Q: The target is a VOC family protein.

Target sequence: MTARAIALAPARDCGQGARVTTEPSIHPAPATPAPTTPAPTTPALRWQCVCFDSTDPRRIGSFWEQALGWRRTYDTDDEVVLEPPEGSREDGVSPDILFLRVPEQKSTKNRLHIDLRPTDQGAEVARLETLGAVRADVGQGDDQTWVVLADPDGNEFCVLRAFTDDELADG

Starting minibinder: PPHRYMQKQYKMEQVTFEFEGKTYTADIIITLREGKVILIKLFIYDENGREVLIISFYFDEEGNVTVYIEEIKPR

A model of the two together, with the target as the first chain:
């Protein structure tokens, strides 16, 4: 499914028979209620973001921005934030990615990594390599369906096999 | 020191509406940044609880709204 964007002009249009798709709310306008107060008996944590330490947040942020097609919403020497693409299902719901500056380099294999599901594994691995990812060997062996890469900071991550058409059709 | 992510997100109580004789429900998620609404996201479900539509309203500092609509085909 493809999200479709419709840009809306400001309400005060200058003299054209302003077709403004500023959606007036439903009539009457929805009173924007105060945020509802939940009364849950379940945990009340929200996974806000995933943070990576980096000696150069802007450099590693550029790699991941291009790798995922995410948008950079905060950009300093000490911190870079990536959020899912505007209009995507994930934006506003899934965790964002932060890169935070630290003085130390990575010294050992990470004990946490990201798995990525591609539409075409070979094509995406090749593309990631042109962006600066390298193949990595963390003991996974030769018979796996996933490919292990390292980003330019040496963080390991996996590119999984693509789903088959049957897997996508059956949901 | 890190900027420490200044967004707040609220999930409103589920709402119900009718369209063409069928009942739908919606989850509404509102994202605020520095006290201003920047995103309103609706997940719309049919009477069987299947997701059928996602609508996202993006608000900029000047009051402009960009709307994204994604139809989910249940089959």
């Amino acid at each position: 499914m493809t999200a479709r964007a419709i840009a809306l002009a400001p309400a005060r249009d200058c003299g054209q028979g302003a077709r403004v798709t500023t959606e007036p709310s439903i009539h009457p306008a929805p009173a924007t209620p105060a945020p509802t107060t939940p009364a849950p008996t379940t945990p009340a944590l929200r996974w806000q973001c995933v943070c990576f330490d980096s000696t150069d947040p802007r450099r590693i942020g550029s790699f991941w921005e291009q790798a995922l097609g995410w948008r950079r919403t905060y950009d300093t020497d000490d911190e870079v934030v990536l959020e899912p693409p505007e209009g995507s299902r994930e934006d506003g719901v899934s965790p964002d990615i932060l890169f935070l500056r630290v003085p130390e380099q990575k010294s050992t294999k990470n004990r946490l990594h990201i798995d990525l599901r591609p539409t075409d594994q070979g094509a995406e691995v090749a593309r990631l390599e042109t962006l600066g990812a390298v193949r990595a060997d963390v003991g996974q062996g030769d018979d796996q369906t996933w490919v292990v890469l390292a980003d330019p900071d040496g963080n390991e991550f996996c590119v999984l096999r693509a789903f088959t058409d049957d897997e996508l059709a059956d949901g | 020191p890190p900027h420490r992510y200044m967004q707040k997100q609220y999930k409103m109580e589920q709402v119900t509406f009718e369209f063409e004789g069928k009942t739908y429900t919606a989850d509404i998620i509102i994202t605020l940044r520095e006290g201003k609404v920047i995103l309103i996201k609706l997940f719309i479900y049919d009477e069987n609880g299947r997701e059928v539509l996602i609508i996202s309203f993006y608000f900029d500092e000047e009051g402009n709204v960009t709307v994204y609509i994604e139809e989910i085909k249940p089959r």

A: All structures and binding outcomes here are computed, and none has been tested by experiment.

Q: What do the binder mutations H3→R, R4→G and T31→V do to target engagement?

A: Engagement is predicted to strengthen. In the binder's N-terminal loop, R3 keeps histidine's packing on target Y74 and backbone hydrogen bond to E79. G4 adds a backbone bond to target E79, which arginine only grazed, while V31 remains peripheral. Glycine's flexibility may help the loop settle, though no mutation is isolated. This design becomes the incumbent.

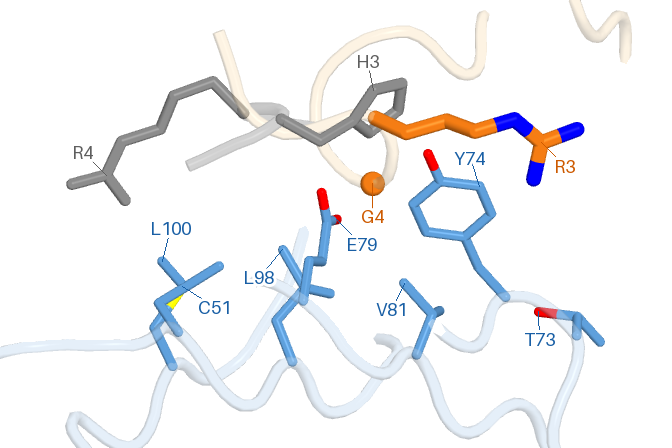
H3→R and R4→G near target Y74, E79 and L100, with old side chains gray, new ones orange and target residues blue. The close-ups each come from a single predicted structure, whose polar contacts are dashed; a bond that most other predictions lack is treated as absent in the text.

Q: With F43→E, T66→V and I69→D, would the binder hold on more firmly?

A: No, far less firmly, the model predicts, and it finds no reliable pose. In the incumbent's sheet, F43 packs on target R89 and V93, while I69 pairs with the backbone of target R4 and rests on I6. Carboxylates probably suit these packing roles poorly. Binder T66 was marginal.

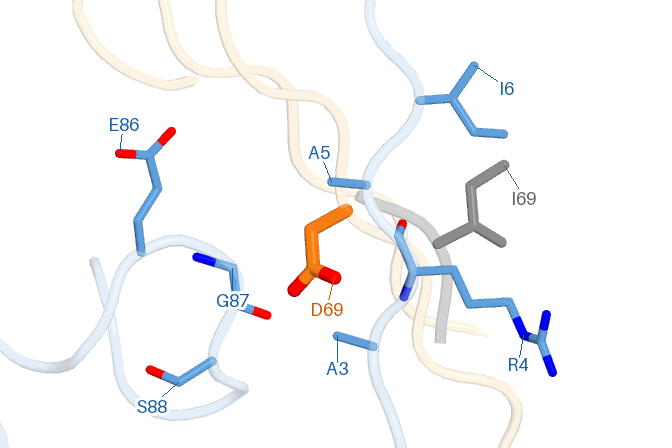
I69→D beside target R4 and I6, superimposed on the earlier pose.

Q: Is complex formation favoured or disfavoured by K41→R, L53→A and I69→V?

A: Strongly disfavoured in the prediction, with no credible placement. Binder K41, in the third strand, hydrogen-bonds to the backbone of target S88 and D91 and lies against R89 and V93. Arginine may fit that loop differently, while shrinking binder I69 and L53, the latter without steady target contact, could loosen the sheet.

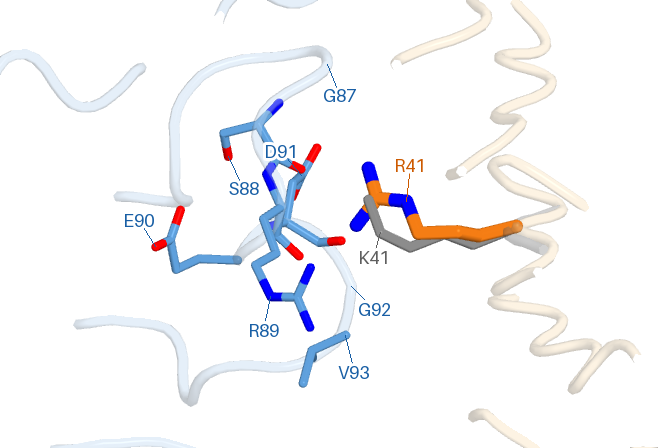
K41→R near target S88, R89 and D91, superimposed on the earlier pose.

Q: Do R3→F and Y58→T weaken or strengthen the grip?

A: They weaken the modelled grip. Binder F3 preserves arginine's contacts, so suspicion falls on the fourth strand. There Y58 covered target E86, G87 and D91, hydrogen-bonding to the latter two, whereas the short threonine reaches only E86.

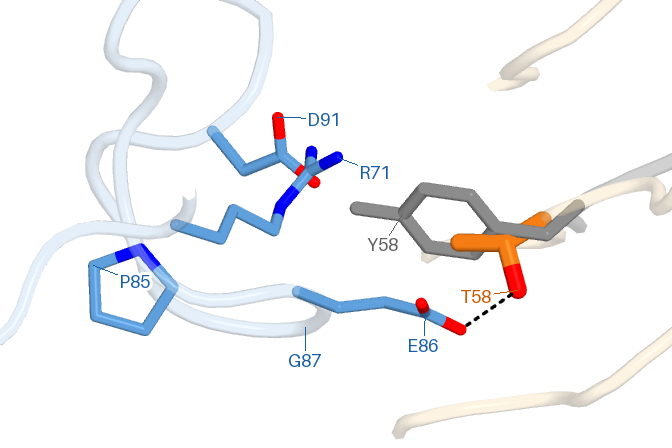
Y58→T beside target E86, G87 and D91.

Q: What's the verdict on Y5→V, F43→L and Y68→H?

A: Very unfavourable for predicted binding, leaving no trustworthy pose. Binder Y5 lay on target C49, C51 and L98, and F43 on R89 and V93. In the fifth strand, Y68 covered target A5, E86 and G87 and hydrogen-bonded to E86. Every replacement is smaller, so lost packing is a plausible cause.

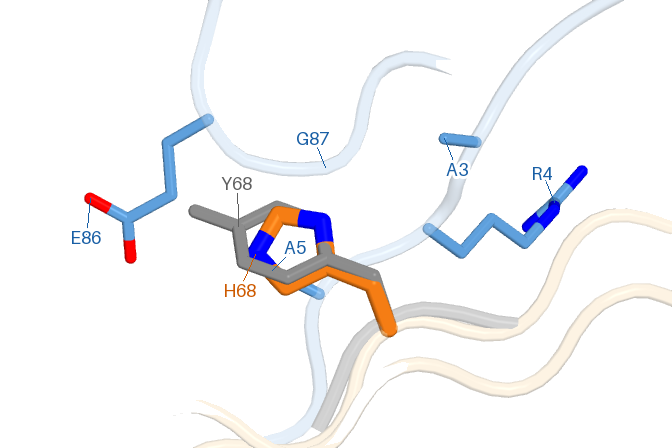
Y68→H near target A5, E86 and G87, superimposed on the earlier pose.

Q: Is binding worse or better with Q9→R, E13→F and K41→R?

A: Worse, as computed. Binder R9 loses glutamine's hydrogen bonds to target R46 and G92, and F13 finds no steady partner. R41 still bonds to the target's S88–D91 backbone but gives up lysine's packing on R89 and V93. The pose shifts, taking binder R3 off target Y74 and E79.

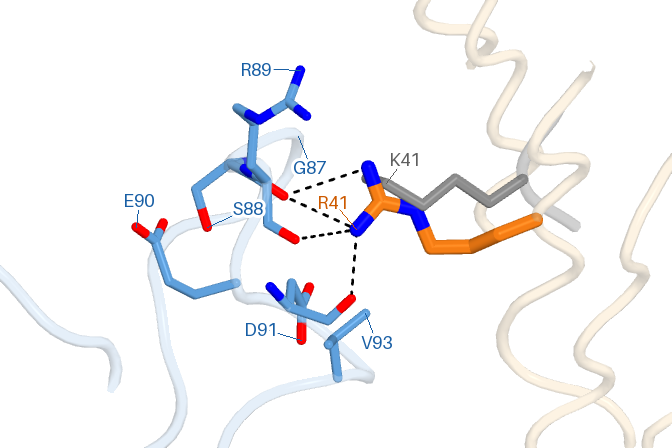
K41→R beside target S88, R89, D91 and V93.

Q: How does engagement respond to F43→M, R50→N and Y58→R?

A: It is expected to fall sharply, and the docking becomes uncertain. Binder R50 had no stable contact, but F43 and Y58 both pressed rings against the target's E86–V93 loop. Flexible chains may replace those flat surfaces poorly, even with arginine's charge near acidic residues.

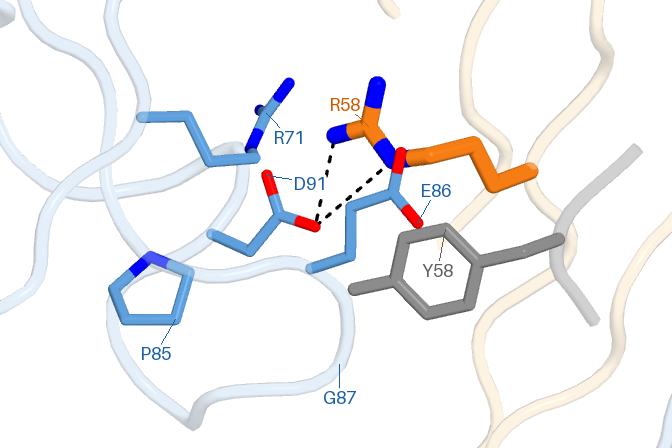
Y58→R with target E86, G87 and D91.

Q: Would N64→H and R75→Q give a firmer hold?

A: No, the predicted hold is about the same. Binder N64 only brushed target P10, and histidine makes no lasting contact. At the binder's tail, glutamine trades arginine's packing on target G171 for glancing contacts. Both positions seem peripheral, and the incumbent stays.

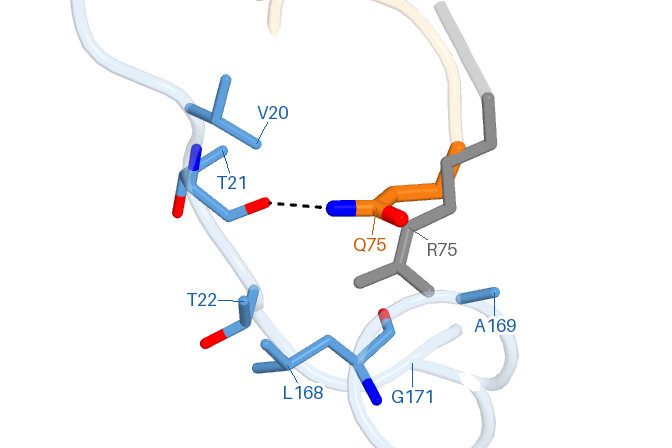
R75→Q near target L168, A169 and G171, with the old binder overlaid on the new pose.

Q: Do K41→N and N64→M favour the complex?

A: They heavily disfavour it in the model, which yields no dependable pose. Binder position 64 has already tolerated a change, so position 41 is the likelier cause. Asparagine lacks lysine's charge and is probably too short to reach the backbone of target S88 and D91.

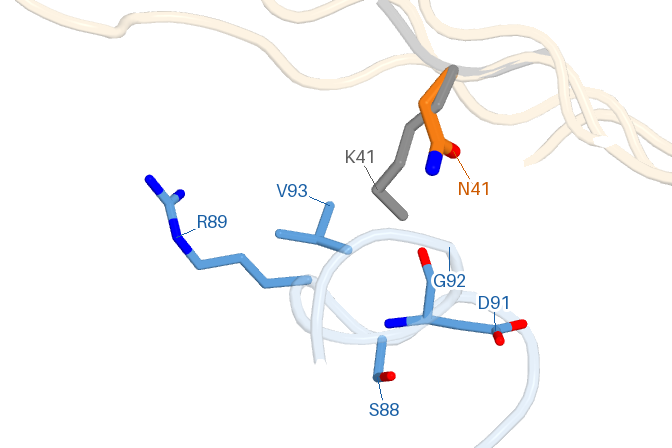
K41→N near target S88, D91 and V93, superimposed on the earlier pose.

Q: Is the grip strengthened or weakened by F43→Q and R75→L?

A: Greatly weakened, by prediction, with no convincing complex. Binder R75 looked dispensable earlier, which points toward F43. A polar amide is presumably a poor substitute for a ring against target V93 and the aliphatic stem of R89.

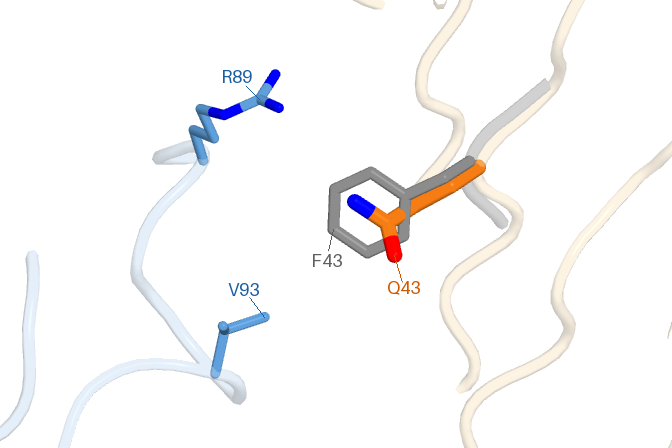
F43→Q beside target R89 and V93, superimposed on the earlier pose.

Q: What's the verdict on Q7→P and E51→L?

A: Favourable: predicted binding improves. Yet both loop mutations remove contacts, binder Q7's backbone bond to target Q48 and E51's salt bridge with target R89. The pose shifts, moving binder R3 from target Y74 and E79 to L98, while binder Y5 gains hydrogen bonds to target Q48 and E79. Proline may stiffen the loop helpfully, but the cause is unresolved. This is the new incumbent.

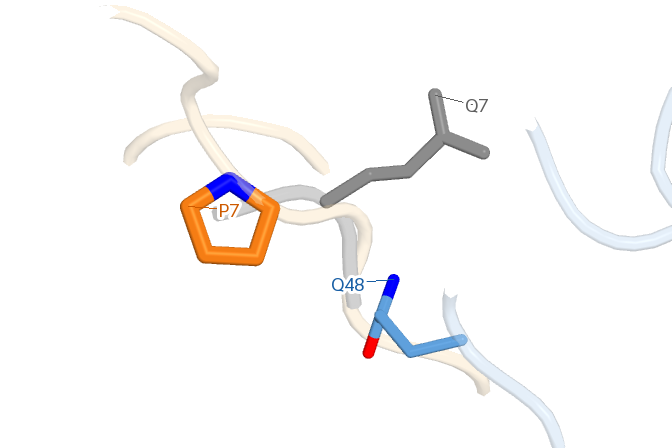
Q7→P beside target Q48, with the old binder overlaid on the new pose.

Q: Is binding better or worse with K8→S and Y68→L?

A: Much worse in the prediction, with no secure pose. In this incumbent, the binder's loop residue K8 forms salt bridges with target E83, D91 and D96, which serine cannot make. Leucine likewise cannot supply binder Y68's hydrogen bond to target E86. Either loss could matter.

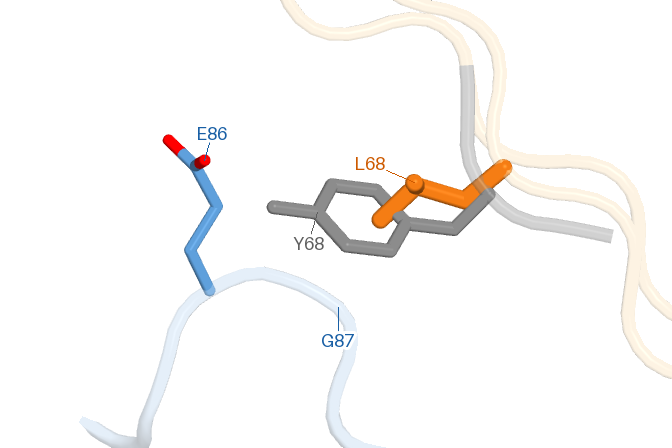
Y68→L near target E86 and G87, superimposed on the earlier pose.

Q: What follows for engagement from R3→H, G4→R and Y5→H?

A: Little change is predicted. The restored binder H3 and R4 only skim target E79. Binder H5 loses tyrosine's hydrogen bonds to target Q48 and D96, but keeps its backbone bond to E79 and packs on Y74 and V81. The loop seems able to compensate as the pose shifts. The incumbent stands.

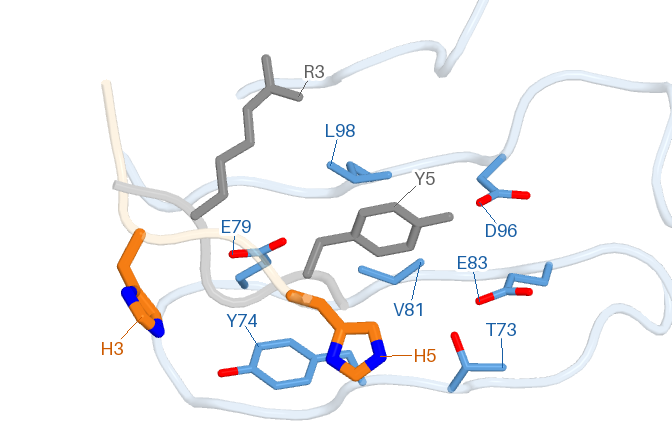
Y5→H and R3→H near target Y74, E79, V81 and D96.

Q: Would the binder hold more firmly with R50→S, F57→W and I72→V?

A: No, about as firmly, according to the model. Binder position 57 has no steady target contact with either ring, position 72 still just grazes target R89, and serine loses only R50's faint touch on target G171. These mutations are not kept.

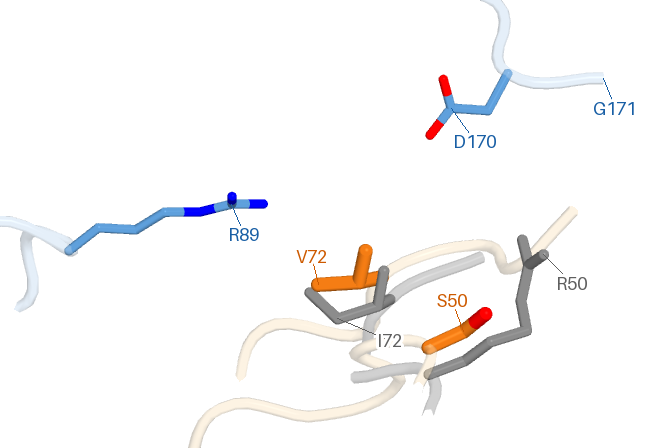
I72→V and R50→S with target R89, D170 and G171.

Q: Is the complex favoured by F43→Y and Y58→M?

A: No, it is predicted to be strongly disfavoured. Binder Y43 hardly reaches target V93, and M58 packs only on target E86, without tyrosine's hydrogen bonds. The pose moves, and binder K41 loses its packing on target R89 and V93, suggesting that these sheet contacts depend on each other.

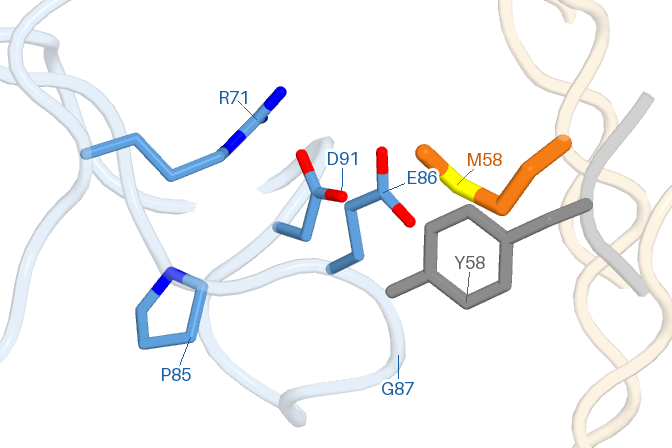
Y58→M beside target E86, G87 and D91.

Q: Do K41→P, Y58→F and I72→T tighten or loosen the grip?

A: They greatly loosen the computed grip. Binder P41 loses lysine's bonds to the target loop and may distort its own strand. F58 retains packing on target E86, G87 and D91 but lacks the hydrogen-bonding hydroxyl. Binder T72 stays marginal.

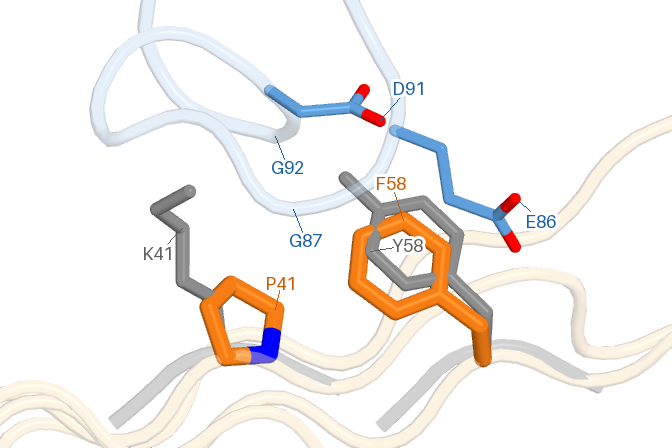
Y58→F and K41→P near target E86, G87, D91 and G92, with the old binder overlaid on the new pose.

Q: What's the verdict on M12→D and R75→Q?

A: Favourable, with stronger binding expected. In the binder's first strand, D12 forms a salt bridge with target R46, which methionine scarcely touched. Q75 gives up packing on target A169 through G171. Since R75→Q was in a neutral design earlier, the bridge is the likelier contributor, though the N-terminal loop's contacts also rearrange. Both mutations are carried forward.

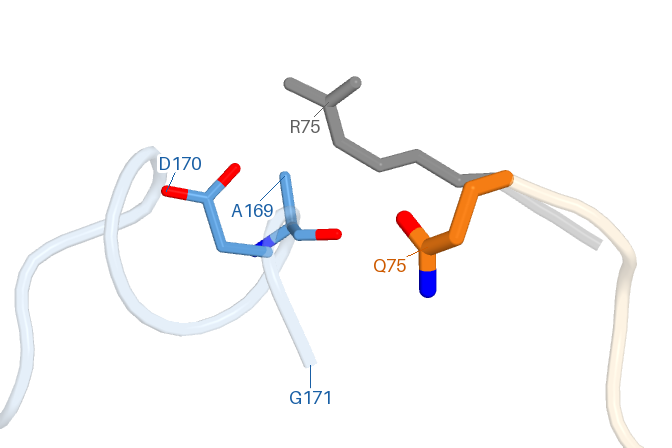
R75→Q near target A169, D170 and G171, with the old binder overlaid on the new pose.

Q: Which design is best overall?

A: This last one, with a confidently modelled interface and far better predicted binding than the start. It carries H3→R, R4→G, Q7→P, M12→D, T31→V, E51→L and R75→Q.

Final sequence: PPRGYMPKQYKDEQVTFEFEGKTYTADIIIVLREGKVILIKLFIYDENGRLVLIISFYFDEEGNVTVYIEEIKPQ

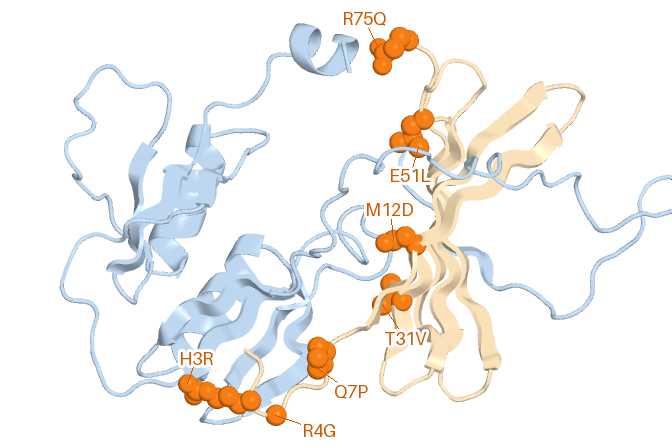
The whole final complex, with the target pale blue, the binder pale orange and side chains that differ from the start as orange spheres.

Q: What does this target want from a binder?

A: The predictions favour a sheet cradling the target's E86–V93 loop. That calls for binder K41, a long cation reaching the loop's backbone; F43, a nonpolar ring on target V93; and Y58 and Y68, rings with hydrogen-bonding hydroxyls. Binder V67 and I69 pair with the backbone of target I6 and R4.

Charges are best matched, with binder K8 facing target E83 and D96, and binder D12 facing target R46. The binder's N-terminal loop is more adaptable, with backbone bonds to target E79 and a ring at position 5.

The predictions argue against replacing binder K41, F43, Y58, Y68 or I69, even conservatively. Every design doing so fares worse, although each also carries other mutations.